# Designing a minibinder for an ASCH domain-containing protein

The site on this ASCH domain-containing protein from Geodermatophilus poses a mixed chemical problem. Its strands and loops carry nonpolar side chains alongside charged ones, so a binder must cover greasy surface without stranding polar groups away from water.

Target sequence: MHRRYGLRTVALSGVDATGRRQTDHVLEGRKTAVVRPLLNPDGSTDPVERPGELLLAVDHAGRSVAVLRVETAGIAALDGLEEALRRADDPDADGHTAWAQTRRQEWSAAGHPVDGTAPVVWVRFQVIGRDDPETDGEP

Starting binder: MSDLALVVSEPGESFDDLMARYIDEDGVYYGVELFGDNYYVFYFYDEDTDKYYQLIIYKSGGKAYVYIVEVDD

All structures and binding outcomes here were predicted by computer, and none was measured experimentally.

The starting binder, the first running best, laid its strands across the target's Thr45–Pro51 loop and Ala73–Ile75 strand. Each variant was made from the running best, and its swaps were kept only if it came out ahead.

## 1. E33K and D72P

With E33K and D72P, computed binding went down. Binder Glu33 and Asp72 had formed salt bridges with target Arg50 and Arg3, respectively. Lys33 found no lasting partner, while Pro72 rested against target Met1. Losing either charge pair could explain the decline.

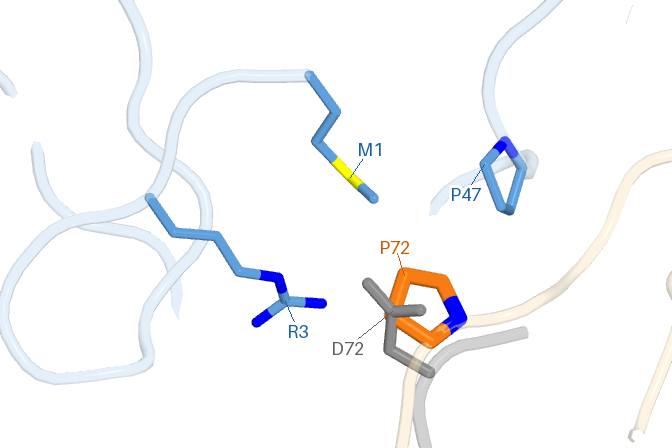
D72P near target Met1, Arg3 and Pro47, with the old side chain gray, the new one orange and target residues blue. Only one of the repeated predictions is pictured each time, with dashes for its possible hydrogen bonds; the text goes by what most predictions agree on, which may be fewer bonds.

## 2. E33R and V69K

E33R with V69K brought a large predicted loss. The binder, whose Glu33 had paired with target Arg50 and whose Val69 had covered target Thr45, Asp46 and Pro47, could no longer be placed reliably. Repulsion between arginines or burial of the lysine's charge may have been responsible.

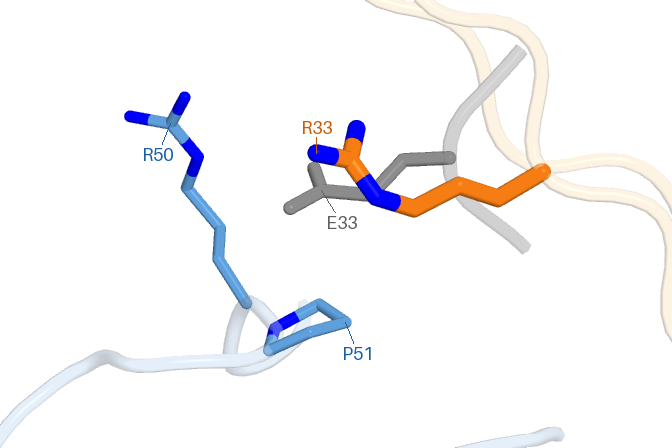
E33R laid onto the earlier pose, near target Arg50 and Pro51.

## 3. D3A and Q54L

The variant carrying D3A and Q54L was predicted to bind far more weakly, and its position became uncertain. Binder Asp3 had lacked stable contacts, but Gln54 had lain against target Pro47 and Val48, hydrogen-bonding to the valine's backbone. Leucine's side chain cannot make that bond, a plausible cause.

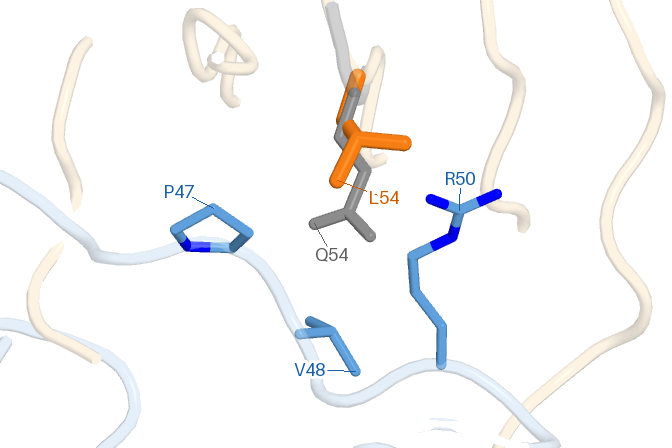
Q54L laid onto the earlier pose, near target Pro47, Val48 and Arg50.

## 4. L4K and Y58W

L4K and Y58W raised computed binding and entered the running best. Binder Tyr58 had touched target Ile75 and Pro119, and tryptophan's larger ring also reached Ala76 and Ala77. Binder position 4 grazed target Gly43 before and after. Wider nonpolar coverage may have helped, though neither swap was tested alone.

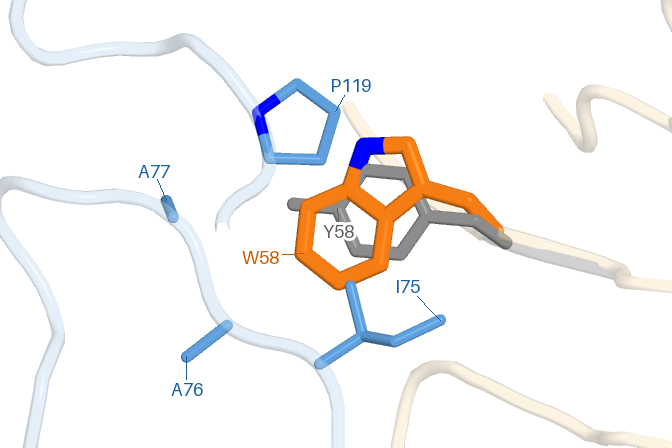
Y58W beside target Ile75, Ala76, Ala77 and Pro119.

## 5. S9Y and E33D

S9Y and E33D left predicted affinity about unchanged and were not kept. Binder loop position 9 stayed out of the interface. Asp33, one carbon shorter than glutamate, only brushed target Arg50, suggesting that the full salt bridge was dispensable here.

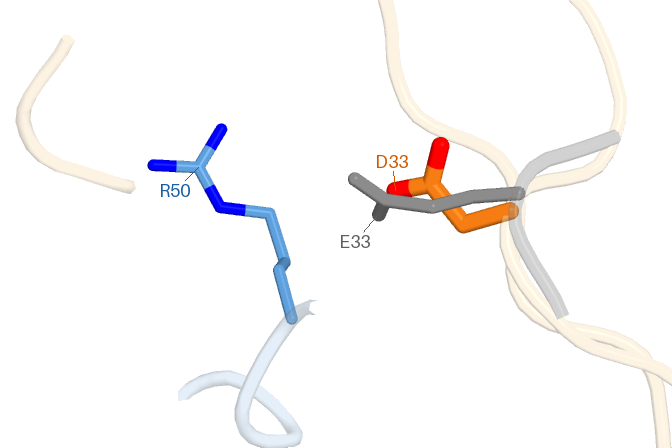
E33D beside target Arg50.

## 6. E33D and L34A

Paired with L34A, E33D came out ahead in the prediction, giving a new running best. This time binder Asp33 held the salt bridge to target Arg50. Binder Leu34 had pressed on target Pro51 and Ala73, whereas Ala34 merely skimmed Ala73 and Gly74. Perhaps a smaller neighbour let the shorter acid reach its partner.

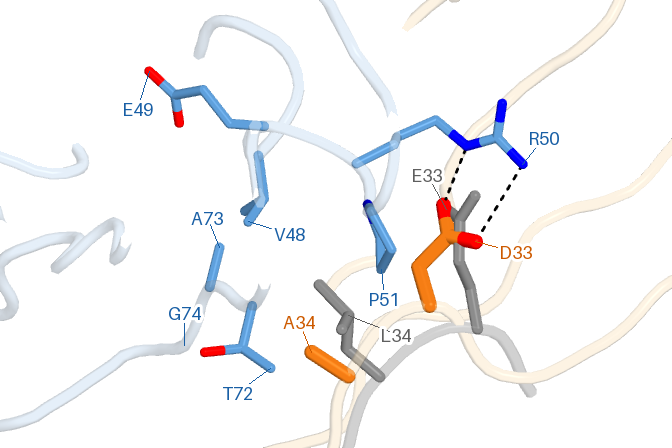
L34A and E33D near target Arg50, Pro51, Ala73 and Gly74.

## 7. K4F and Y39F

Computed binding fell sharply with K4F and Y39F, and no dependable complex emerged. Binder Lys4 had only grazed target Ser44, while Tyr39 had covered target Gly74 and Ile75. Phenylalanine keeps the ring, so the hydroxyl may have mattered, but the greasier loop at position 4 could also be responsible.

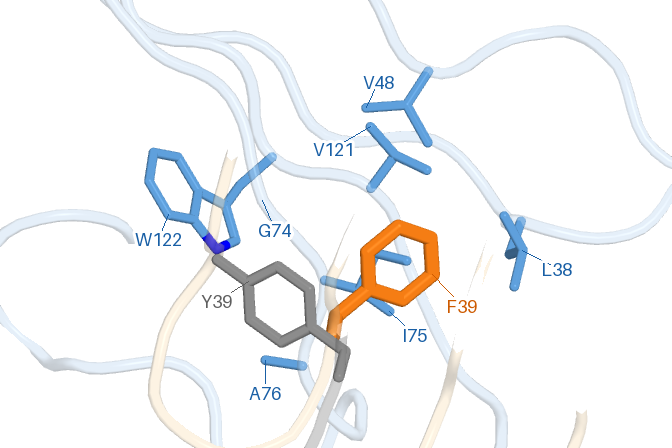
Y39F laid onto the earlier pose, near target Gly74, Ile75 and Trp122.

## 8. M1G and Y39D

M1G and Y39D gave much lower predicted affinity, leaving the binder's placement unresolved. Its Met1 had held no lasting contact. Aspartate at 39 replaced the ring over target Gly74 and Ile75 with a charge, probably a poor match for that nonpolar surface.

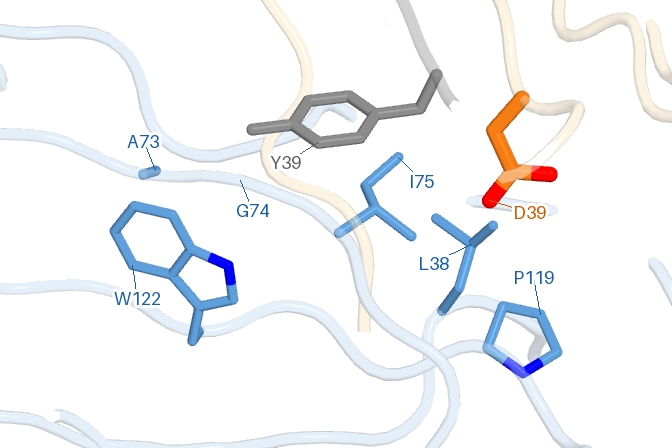
Y39D laid onto the earlier pose, near target Ala73, Gly74 and Ile75.

## 9. M1W and I56Y

The swaps M1W and I56Y came out far behind in the prediction, with no trustworthy arrangement of the chains. Binder Met1 had been outside the interface, whereas Ile56 had sat against target Val48. A bulky tyrosine may not have fitted there.

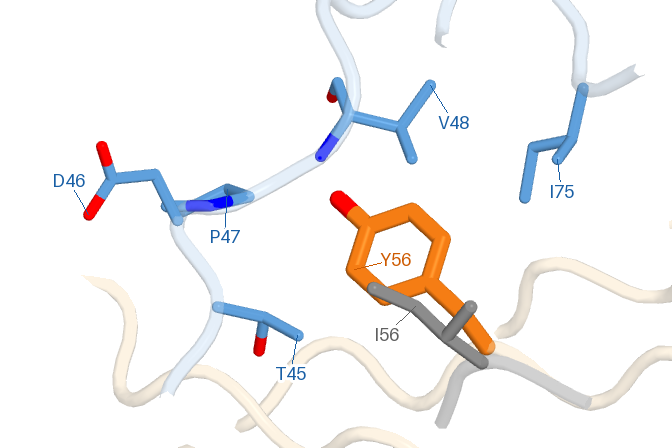
I56Y laid onto the earlier pose, near target Pro47, Val48 and Ile75.

## 10. D33M and D72T

D33M with D72T produced a predicted loss. Binder Met33 lay against target Val48 and Arg50 but could form no salt bridge. Binder Asp72 had already lost its steady contact, and Thr72 just brushed target Met1 and Arg3. Nonpolar contact apparently made a poor substitute for the acid at 33.

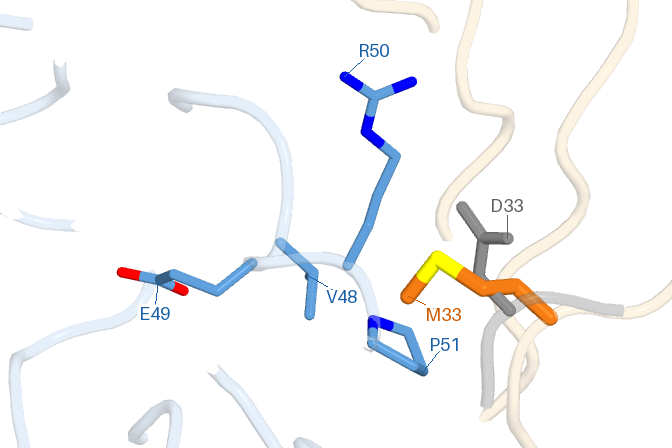
D33M near target Val48, Glu49, Arg50 and Pro51.

## 11. Q54D and D72E

Predicted affinity was far lower with Q54D and D72E, and the docking was unreliable. Binder position 72 kept its charge and had no partner to lose. Aspartate at 54, however, lacks glutamine's reach and hydrogen-bond donor, which probably cost the link to the backbone of target Val48.

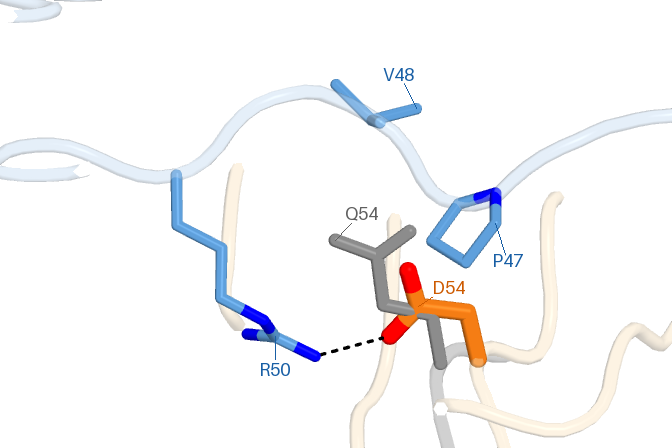
Q54D near target Pro47, Val48 and Arg50.

## 12. M1G and A5G

A large predicted loss followed M1G and A5G, along with an uncertain placement. Neither binder residue had steadily touched the target, so contacts do not explain this. Glycine's flexibility might have loosened the binder's own structure.

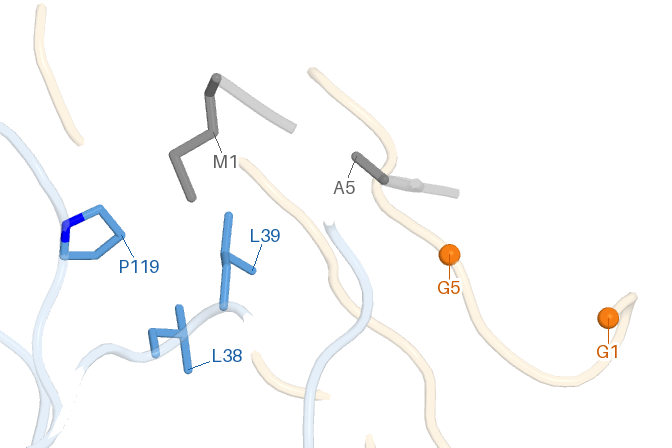
M1G and A5G laid onto the earlier pose, with target Leu38, Leu39 and Pro119.

## 13. M1N and N38D

With M1N and N38D, the binder was predicted to bind more weakly. Its Asn1 gained glancing contact with target Met1 and Thr45, while its loop position 38 remained unengaged. These small differences offer no clear explanation.

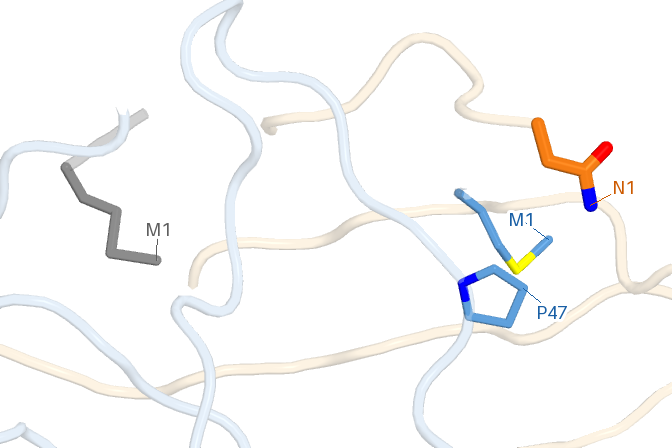
M1N near target Met1 and Pro47, with the old binder laid onto the new pose.

## 14. K4L and W58Y

K4L and W58Y made little difference to computed binding, so the running best kept Lys4 and Trp58. Binder Leu4 lost the light touch on target Ser44, and Tyr58 gave up target Ala76 and Ala77 while retaining Ile75 and Pro119. This reversed variant 4, suggesting that tryptophan's extra reach was unnecessary in this background.

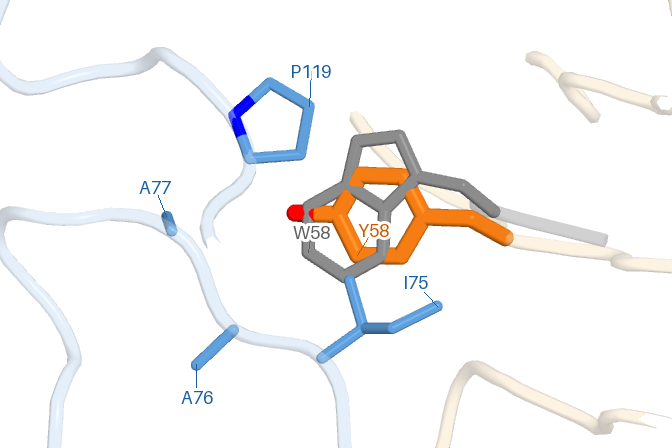
W58Y beside target Ile75, Ala76, Ala77 and Pro119.

## 15. R21E and Y40R

The variant with R21E and Y40R was predicted to bind more tightly and became the running best. Neither position 21 in the binder's helix nor 40 in its third strand made lasting target contact, before or after. The benefit may have been indirect, perhaps through support of the binder's sheet.

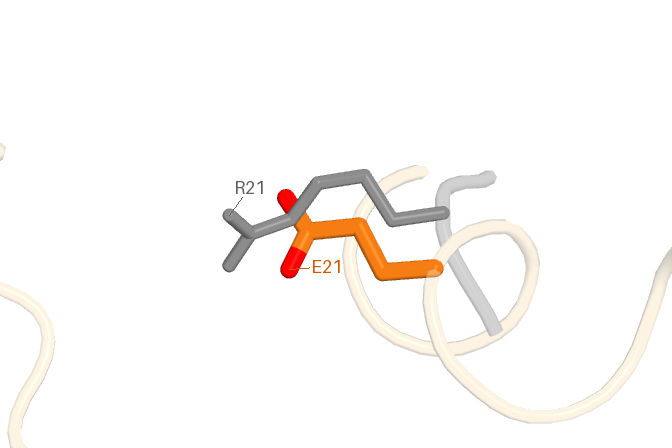
R21E, with no target residue close enough to draw.

## 16. Y43K and I56E

Y43K and I56E sent computed binding steeply down, and the binder had no convincing position. Its Tyr43 had leaned on target Arg50, and its Ile56 on target Val48. A positive charge beside arginine and an acid against valine were both plausible liabilities.

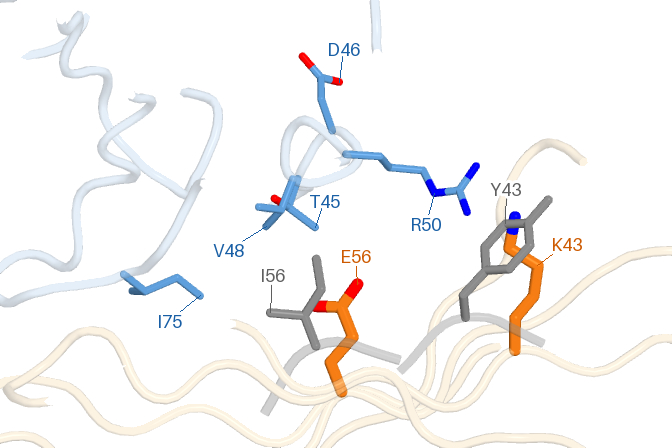
I56E and Y43K laid onto the earlier pose, near target Asp46, Val48 and Arg50.

## 17. S2M and I56G

S2M with I56G came out behind in the prediction. Binder position 2 stayed unengaged, and Gly56 lost hold of target Val48. Binder Trp58 traded target Ala76 and Ala77 for Leu38, while binder Tyr67 left target Leu39. Removing the isoleucine side chain may have shifted the wider interface.

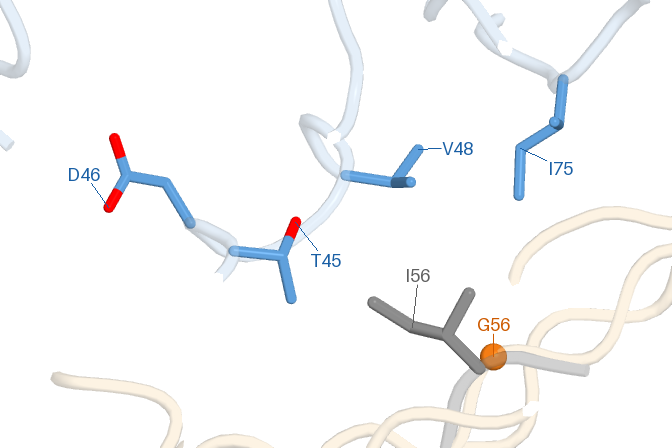
I56G near target Thr45, Asp46, Val48 and Ile75.

## 18. M1N and I23T

Predicted affinity held roughly level with M1N and I23T, so neither was kept. Both the binder's first residue and helix position 23 remained without stable target contacts, consistent with the lack of change.

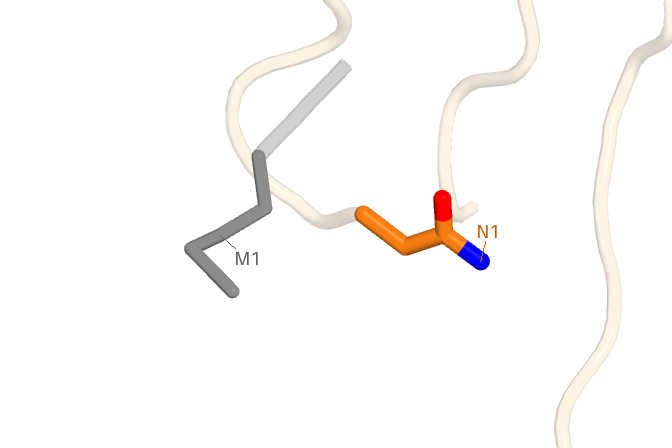
M1N with the old binder laid onto the new pose and no target residue close enough to draw.

## What the target wants from a binder

The overall best was variant 15, carrying L4K, R21E, E33D, L34A, Y40R and Y58W. Its interface was confidently modelled, and its predicted binding was far stronger than the start's.

Final binder: MSDKALVVSEPGESFDDLMAEYIDEDGVYYGVDAFGDNYRVFYFYDEDTDKYYQLIIWKSGGKAYVYIVEVDD

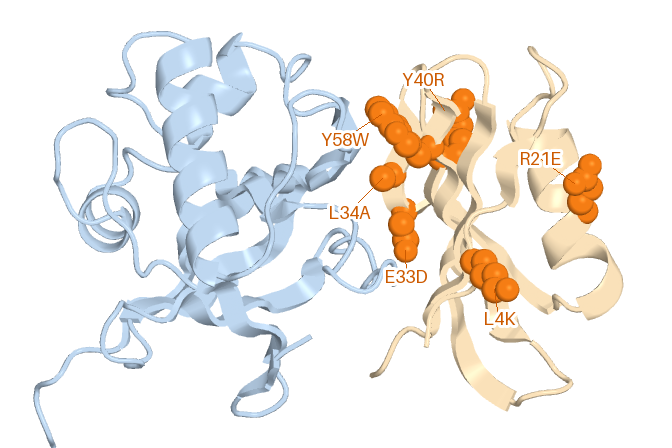
The final complex, with the target pale blue, the binder pale orange and side chains changed from the start as orange spheres.

Because swaps came in pairs, lessons about single positions remain inferences. The predictions favor a binder sheet with Gln54 bonding to the backbone of target Val48, and medium nonpolar side chains, Val41 and Ile56, against that valine. They favor an acid at binder position 33 facing target Arg50, particularly aspartate beside a small Ala34. Over target Ile75, they favor binder Tyr39 and either tryptophan or tyrosine at 58. Binder Tyr43, Tyr67, Val69 and Val71 complete the cover of the target's loops.

The predictions argue against positive charge facing target Arg50, acids at binder positions 39, 54 or 56, and a much larger or smaller residue at 56. They also suggest caution about removing the binder's Tyr39 hydroxyl or Gln54 amide, or adding glycines near its amino terminus.